Target, a carrier domain-containing protein from Pseudomonadota: MPLQNQLIEMLAQILQLNASSVIIMDGGTPLLGAIPEFDSMAVVTIITALEERFGFVVDDDEIDASVFETVGSLTVFVEAKLQEG

Starting nanobody binder, numbered sequentially along its chain: QVQLVESGGGSVQAGGSLRLSCAASGSTSSIKSMAWFRQAPGKGREGVAVIGSGTYYADAVKGRFTISQDNAKNTLYLQMNSLKPEDTAMYYCAAIRMNLGPDLALNRYLANYWGQGTQVTVSS

The two are predicted to dock like this:
Amino acid sequence: MPLQNQLIEMLAQILQLNASSVIIMDGGTPLLGAIPEFDSMAVVTIITALEERFGFVVDDDEIDASVFETVGSLTVFVEAKLQEG
Amino acid sequence: QVQLVESGGGSVQAGGSLRLSCAASGSTSSIKSMAWFRQAPGKGREGVAVIGSGTYYADAVKGRFTISQDNAKNTLYLQMNSLKPEDTAMYYCAAIRMNLGPDLALNRYLANYWGQGTQVTVSS
């Protein structure tokens, strides 16, 4: 499964999105500021889920709001973290 | 890019006051809000106060700390009154490029730029 699709599934579970919302998600889908469920707890939960799923550690100074702008920006961040490994 | 430089930290007795400053330079027109965070030894950075479309404070500092901004949002201030030993921490200035509500603006993972920190020590 492509990484972007894996992340969409993870987001859908964490944010409890309905199937009709998930079907239309792609790399351009806005996240932070666009999805009401994307609150401060969701940010922490997503980061924890990424660390557990992919086995990397996210430091406070290597992540910021731009990572959470779209599905695509999140995908690029995770791709970059995986290539460090 | 944006550079942030904090100043005004130091040591005071409990009940005392300090005023922190943060000078912002560089591409500051992209900044939507500014915030103060703090980090006590062995803990993560926690949000203290944010100023953007409004002002918001962590419960632990409400009524004691005041965040304010100078013209064009180039200088951020934190007036800290009635200081307590538990306020002892490294204080960081942060800048946020997105217009976020108070819940998200005080989340350490969402700040785009950080200063180097200034130490505040409050003794009993």
């Amino acid at each position: 499964m492509p990484l972007q699709n894996q992340l969409i599934e993870m987001l859908a579970q964490i944010l409890q999105l309905n199937a009709s919302s998930v079907i239309i998600m792609d790399g351009g889908t806005p996240l932070l500021g666009a999805i009401p469920e994307f609150d401060s707890m969701a940010v922490v939960t997503i980061i924890t889920a990424l660390e557990e799923r992919f086995g990397f550690v996210v430091d406070d100074d290597e992540i910021d709001a731009s990572v959470f702008e779209t599905v695509g920006s999140l995908t690029v961040f995770v791709e970059a973290k995986l290539q460090e490994g | 890019q944006v550079q942030l430089v904090e100043s005004g930290g130091g040591s005071v007795q409990a009940g005392g006051s300090l005023r922190l400053s943060c000078a912002a330079s560089g591409s500051t027109s992209s900044i939507k809000s500014m915030a103060w965070f703090r980090q006590a030894p062995g803990k993560g950075r926690e949000g203290v106060a944010v100023i953007g479309s409004g002002t918001y404070y962590a419960d632990a500092v409400k009524g004691r700390f005041t965040i304010s901004q100078d013209n064009a949002k180039n200088t951020l201030y934190l007036q800290m009154n009635s200081l307590k030993p538990e306020d002892t921490a490294m204080y960081y200035c942060a800048a946020i490029r997105m217009n976020l509500g108070p819940d998200l603006a005080l989340n350490r993972y969402l700040a785009n730029y950080w200063g180097q920190g200034t130490q505040v020590t409050v003794s009993s």

Every structure and binding outcome here comes from prediction, and none from measurement.

## Round 1

Problem: How does Leu110→Tyr, in the binder's CDR3 loop, compare with its parent, the starting design?

Solution: It ranks far lower. Leu110 nestles against the target's Val43, Ala65 and Phe68 and shares a backbone hydrogen bond with Ala65. The mutant has no reliable pose, perhaps because a rigid ring fits this hydrophobic patch poorly. The parent stays.

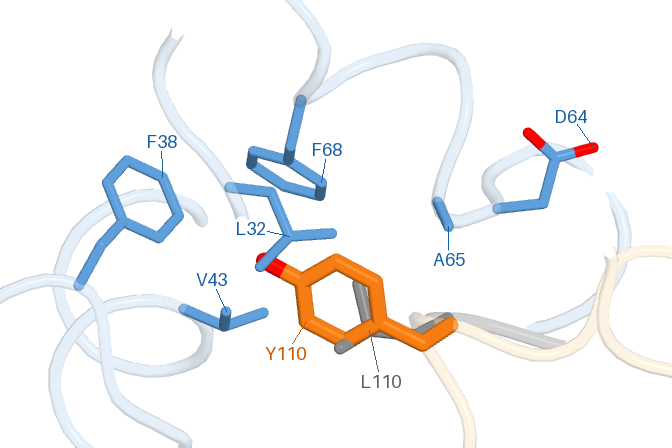
Leu110→Tyr on the parent's pose, with the old side chain gray, the new one orange, and target residues including Val43, Ala65 and Phe68 blue. In every panel, a dashed line is a polar contact in that particular model; the text counts only contacts that most of the models share.

## Round 2

Problem: What happens with Asp103→Glu and Leu104→Val in CDR3?

Solution: The pair is predicted to bind far worse and is dropped. Asp103 hydrogen-bonds to the backbone of target Ser40, while Leu104 lies against target Leu32, Asp39 and Ser40. Lengthening one and shortening the other may spoil both fits, though the new pose is uncertain.

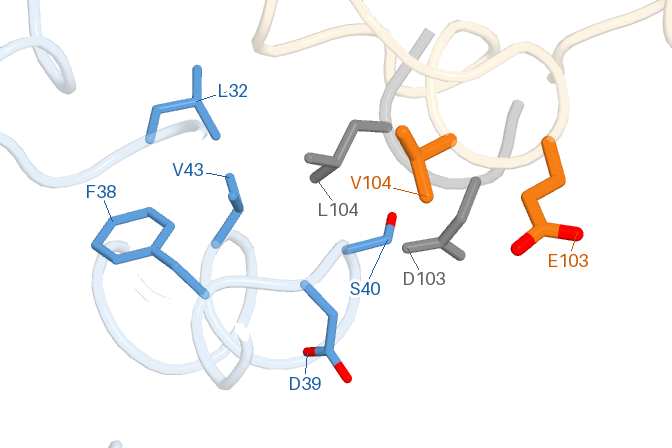
Asp103→Glu and Leu104→Val on the parent's pose, beside target Leu32, Asp39 and Ser40.

## Round 3

Problem: Do the CDR3 mutations Met98→Val and Leu110→Phe help?

Solution: They are far inferior by the score, so the parent stands. Met98 touches target Leu32 and Ala65, which valine may be too short to reach, and position 110 again receives a ring. No dependable pose emerges, and neither mutation can be singled out.

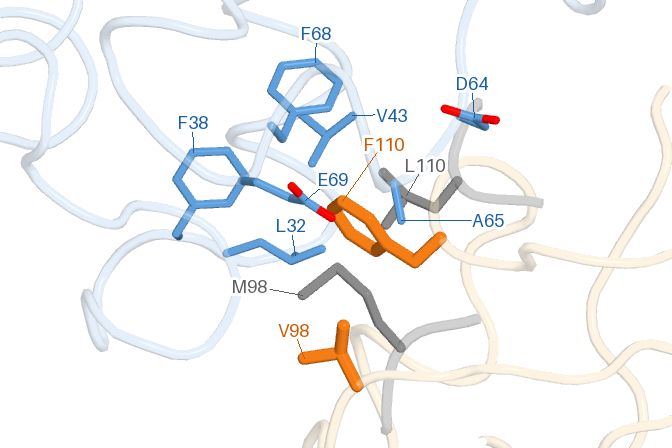
Met98→Val and Leu110→Phe near target Leu32, Val43, Ala65 and Phe68.

## Round 4

Problem: What does Asp103→Ile do in CDR3?

Solution: The mutant ranks far lower and is discarded. Isoleucine's hydrocarbon side chain cannot reproduce aspartate's hydrogen bond to the target's Ser40 backbone. That loss may be why the binder finds no convincing placement.

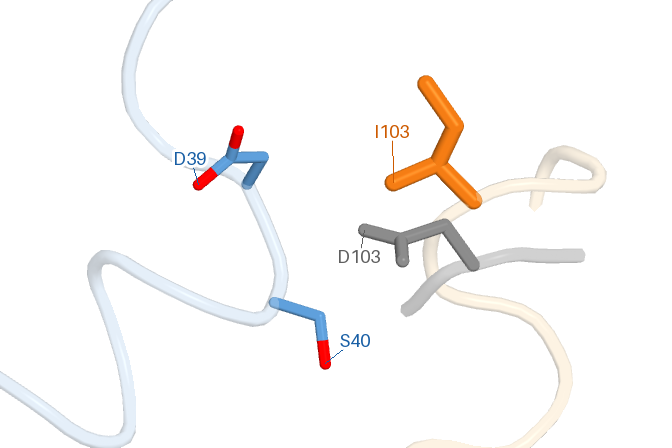
Asp103→Ile on the parent's pose, beside target Asp39 and Ser40.

## Round 5

Problem: How does Asn112→Gln, late in CDR3, fare?

Solution: Predicted binding is far worse, and the parent remains. Asn112 rests against target Asp64. Glutamine carries the same amide one carbon farther out, so length is a plausible culprit, although its contacts cannot be modelled reliably.

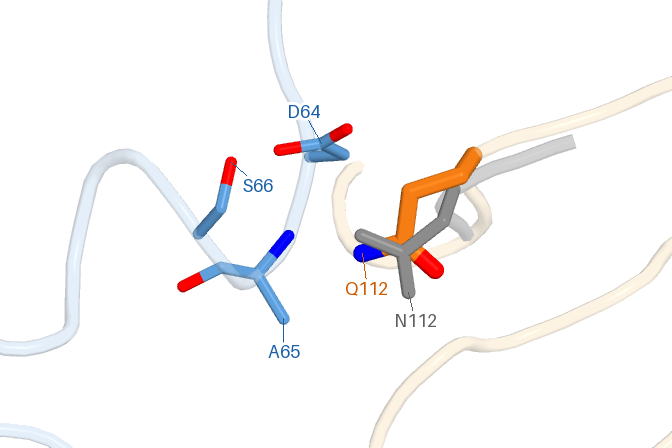
Asn112→Gln near target Asp64, Ala65 and Ser66.

## Round 6

Problem: What follows from Leu104→Trp with Ala111→Arg in CDR3?

Solution: This design ranks far lower and is set aside. Leu104 meets target Leu32, Asp39 and Ser40, whereas Ala111 only grazes target Ile63 and Asp64. Both replacements are much larger, and crowding from either could explain the uncertain pose.

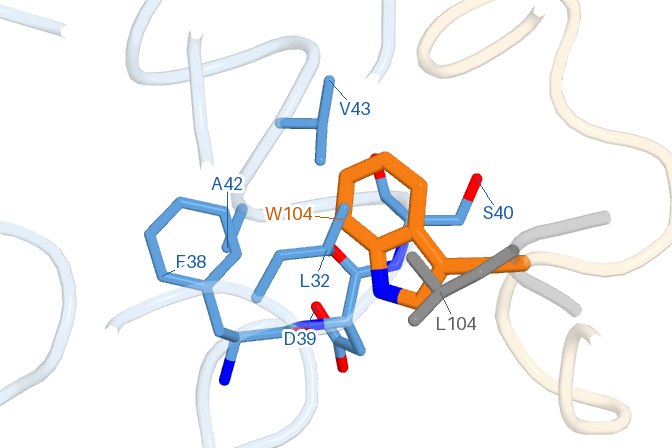
Leu104→Trp on the parent's pose, beside target Leu32, Asp39 and Ser40.

## Round 7

Problem: Where does the CDR3 mutation Arg108→Leu rank?

Solution: It ranks lower, so arginine stays. Arg108 leans on target Asp60 and forms a salt bridge with it. Uncharged leucine cannot make that pairing, which probably contributes to the lack of a trustworthy pose.

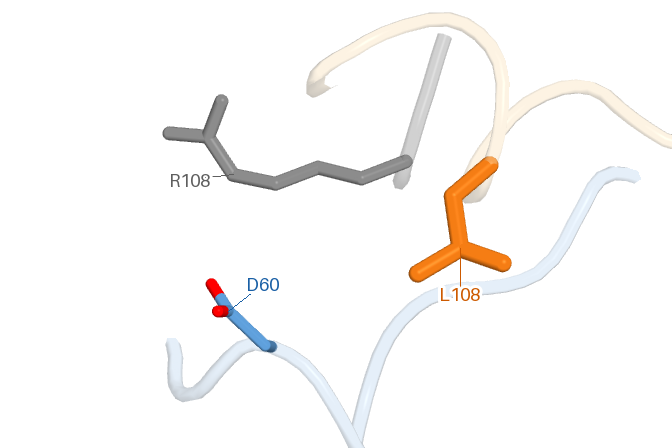
Arg108→Leu beside target Asp60.

## Round 8

Problem: How do Asp103→Leu and Tyr109→Leu perform together in CDR3?

Solution: By the score they are far inferior, and neither is kept. Tyr109 spans target Val43, Val44, Ile47, Asp60 and Ile63, with a backbone hydrogen bond to Asp64. Leucine probably covers less of that surface, and at 103 it lacks a group to bond with target Ser40. The pose is unresolved.

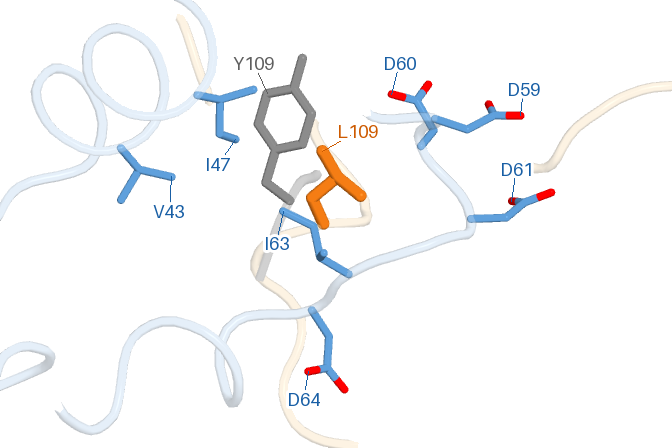
Tyr109→Leu near target Val43, Ile47, Asp60 and Ile63.

## Round 9

Problem: What about Leu100→Val with Leu110→Phe in CDR3?

Solution: The combination is predicted to bind far worse and is dropped. Leu100 only brushes target Leu32, while Leu110 sits against target Val43, Ala65 and Phe68. A ring at 110 again accompanies a doubtful pose, but valine may share the blame.

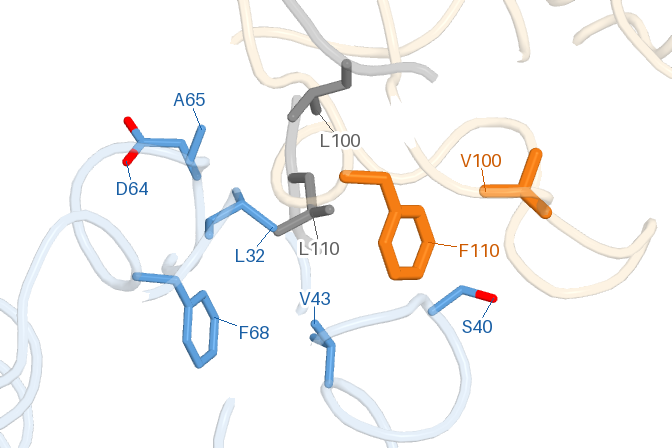
Leu100→Val and Leu110→Phe near target Leu32, Val43, Ala65 and Phe68.

## Round 10

Problem: Does Leu100→Asn in CDR3 improve on the parent?

Solution: No, it ranks far lower, and leucine stays. The mutant cannot be placed with confidence. Leu100's faint contact with target Leu32 does not explain so large a drop.

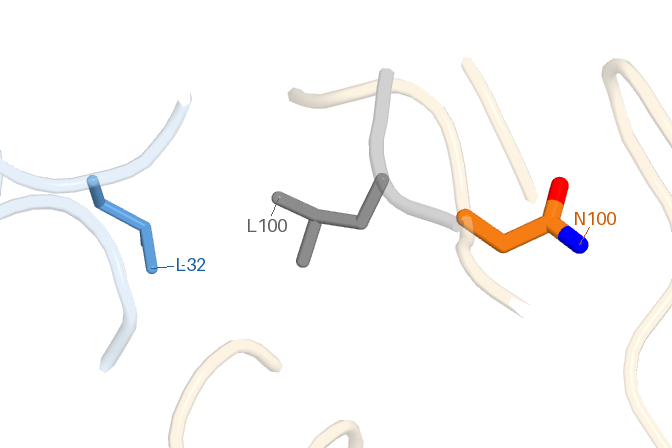
Leu100→Asn on the parent's pose, beside target Leu32.

## Round 11

Problem: What comes of Asp103→Gln plus Tyr109→Asp in CDR3?

Solution: Predicted binding is far worse, leaving the parent in place. Glutamine alters the charge and reach of the group bonding to target Ser40. Aspartate at 109 would bring negative charge to a largely hydrophobic patch beside target Asp60. Either could account for the unreliable pose.

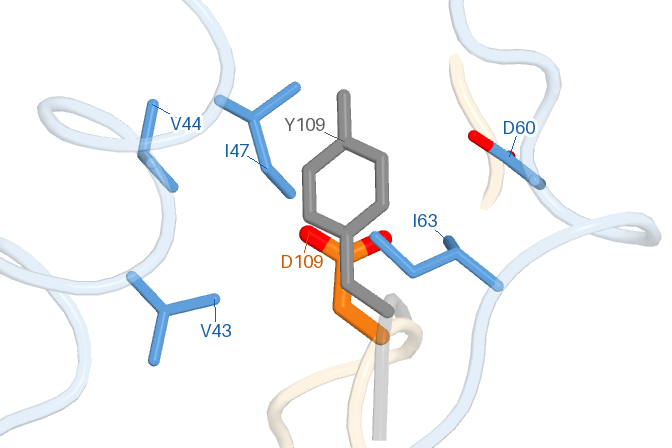
Tyr109→Asp on the parent's pose, among target Val43, Val44, Ile47, Asp60 and Ile63.

## Round 12

Problem: How do Ile96→Val and Asn112→Ser in CDR3 fare?

Solution: The design ranks higher and becomes the parent. Ser112 keeps asparagine's contact with target Asp64 and adds a hydrogen bond, a natural role for a hydroxyl. Neither residue at 96 steadily touches the target. The new bond is a plausible explanation, but neither mutation is tested alone.

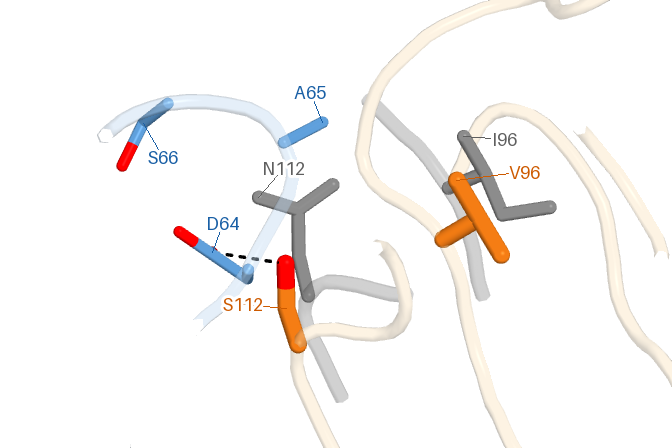
Ile96→Val and Asn112→Ser, with target Asp64, Ala65 and Ser66.

## Round 13

Problem: What is the effect of Ala111→Trp and Ser112→Glu in CDR3?

Solution: They are far inferior by the score and are discarded. Ala111 skims target Asp60, Ile63 and Asp64, where tryptophan may not fit. Glutamate replaces serine's hydrogen-bond donor with a charge likely to repel Asp64. No clear pose is available to check either idea.

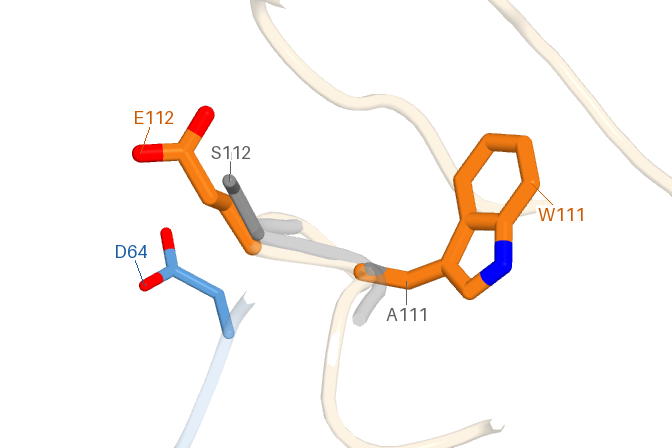
Ala111→Trp and Ser112→Glu on the parent's pose, beside target Asp64.

## Round 14

Problem: Where does Arg97→Lys, early in CDR3, rank?

Solution: It ranks higher and is carried forward. Arg97 forms a salt bridge with target Asp64, whereas lysine, though still positive, makes no consistent target contact. The contacts do not explain the gain.

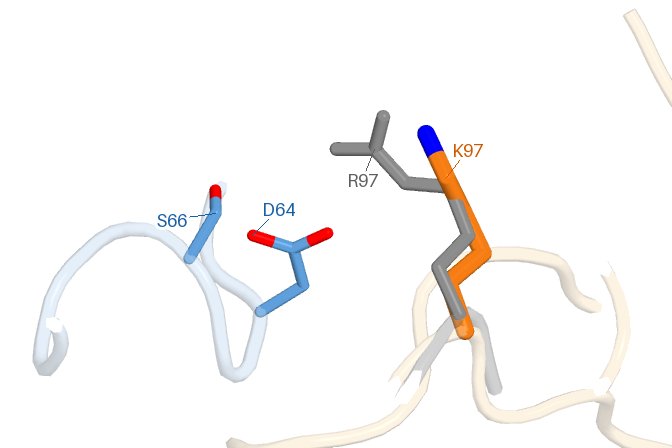
Arg97→Lys, with target Asp64 and Ser66.

## Round 15

Problem: What does Leu110→Met do in CDR3?

Solution: This mutant is predicted to bind better and takes over as parent. Methionine retains the contacts with target Val43, Ala65 and Phe68 and the backbone bond to Ala65, but loses the parent's contact with Leu32. Binder Asn107 also stops touching target Val43, and binder Tyr109 loses its backbone bond to target Asp64. A flexible hydrophobic chain may fit more comfortably, though the contacts alone show no advantage.

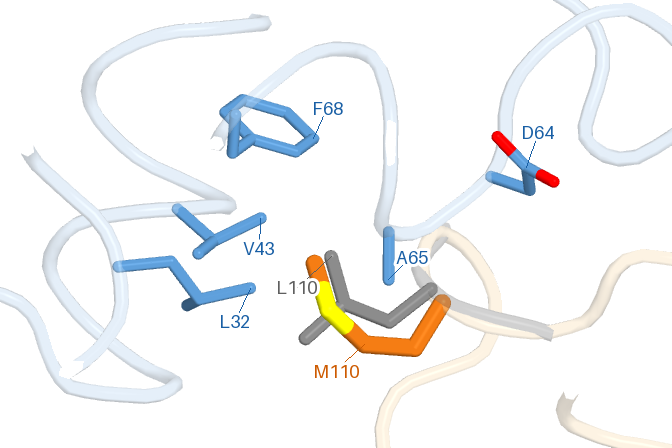
Leu110→Met among target Leu32, Val43, Ala65 and Phe68.

## Round 16

Problem: How do Asn107→Phe and Ser112→Asn in CDR3 compare with the parent?

Solution: They rank far lower and are not kept. Asn107 hydrogen-bonds to target Ser40, including its backbone, which a phenyl ring cannot do. The reversal at 112 also removes the hydroxyl beside target Asp64. Either loss may underlie the uncertain pose, although the starting design accommodates Asn112.

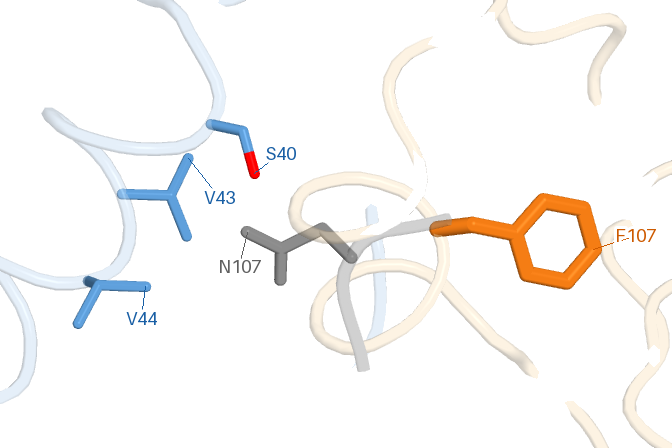
Asn107→Phe on the parent's pose, near target Ser40, Val43 and Val44.

## What this target wants

The best design comes from round 15. It carries Ile96→Val, Arg97→Lys, Leu110→Met and Asn112→Ser, ranks far higher than the start, and has a confidently predicted interface.

Final sequence: QVQLVESGGGSVQAGGSLRLSCAASGSTSSIKSMAWFRQAPGKGREGVAVIGSGTYYADAVKGRFTISQDNAKNTLYLQMNSLKPEDTAMYYCAAVKMNLGPDLALNRYMASYWGQGTQVTVSS

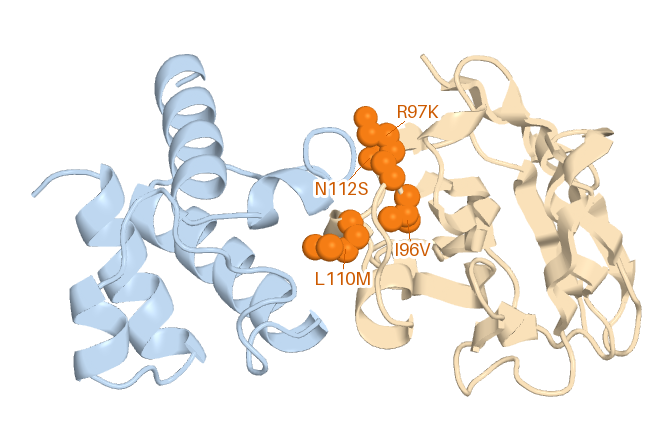
The final complex, with the target pale blue, the binder pale orange, and side chains that differ from the start as orange spheres.

The predictions favor a CDR3 with a hydrophobic center. Binder Tyr109 covers target Val43, Val44, Ile47, Val58 and Ile63, while flexible Met110 meets target Val43, Ala65 and Phe68. Binder Leu104 adds contact with target Leu32, Asp39 and Ser40, and Met98 with target Ala65 and Glu69.

Around that center, they favor polar partners: Asp103 and Asn107 for target Ser40, positive Arg108 for target Asp60, and small Ser112 for target Asp64. The binder's framework Trp114 lies against target Asp60 and Asp61.

Single mutations argue against tyrosine at binder position 110, isoleucine at 103, leucine at 108, glutamine at 112 and asparagine at 100. With less certainty, paired mutations argue against phenylalanine at 110, bulky residues at 104, 107 or 111, smaller ones at 98, 104 or 109, and new negative charges facing the target's Asp60 and Asp64.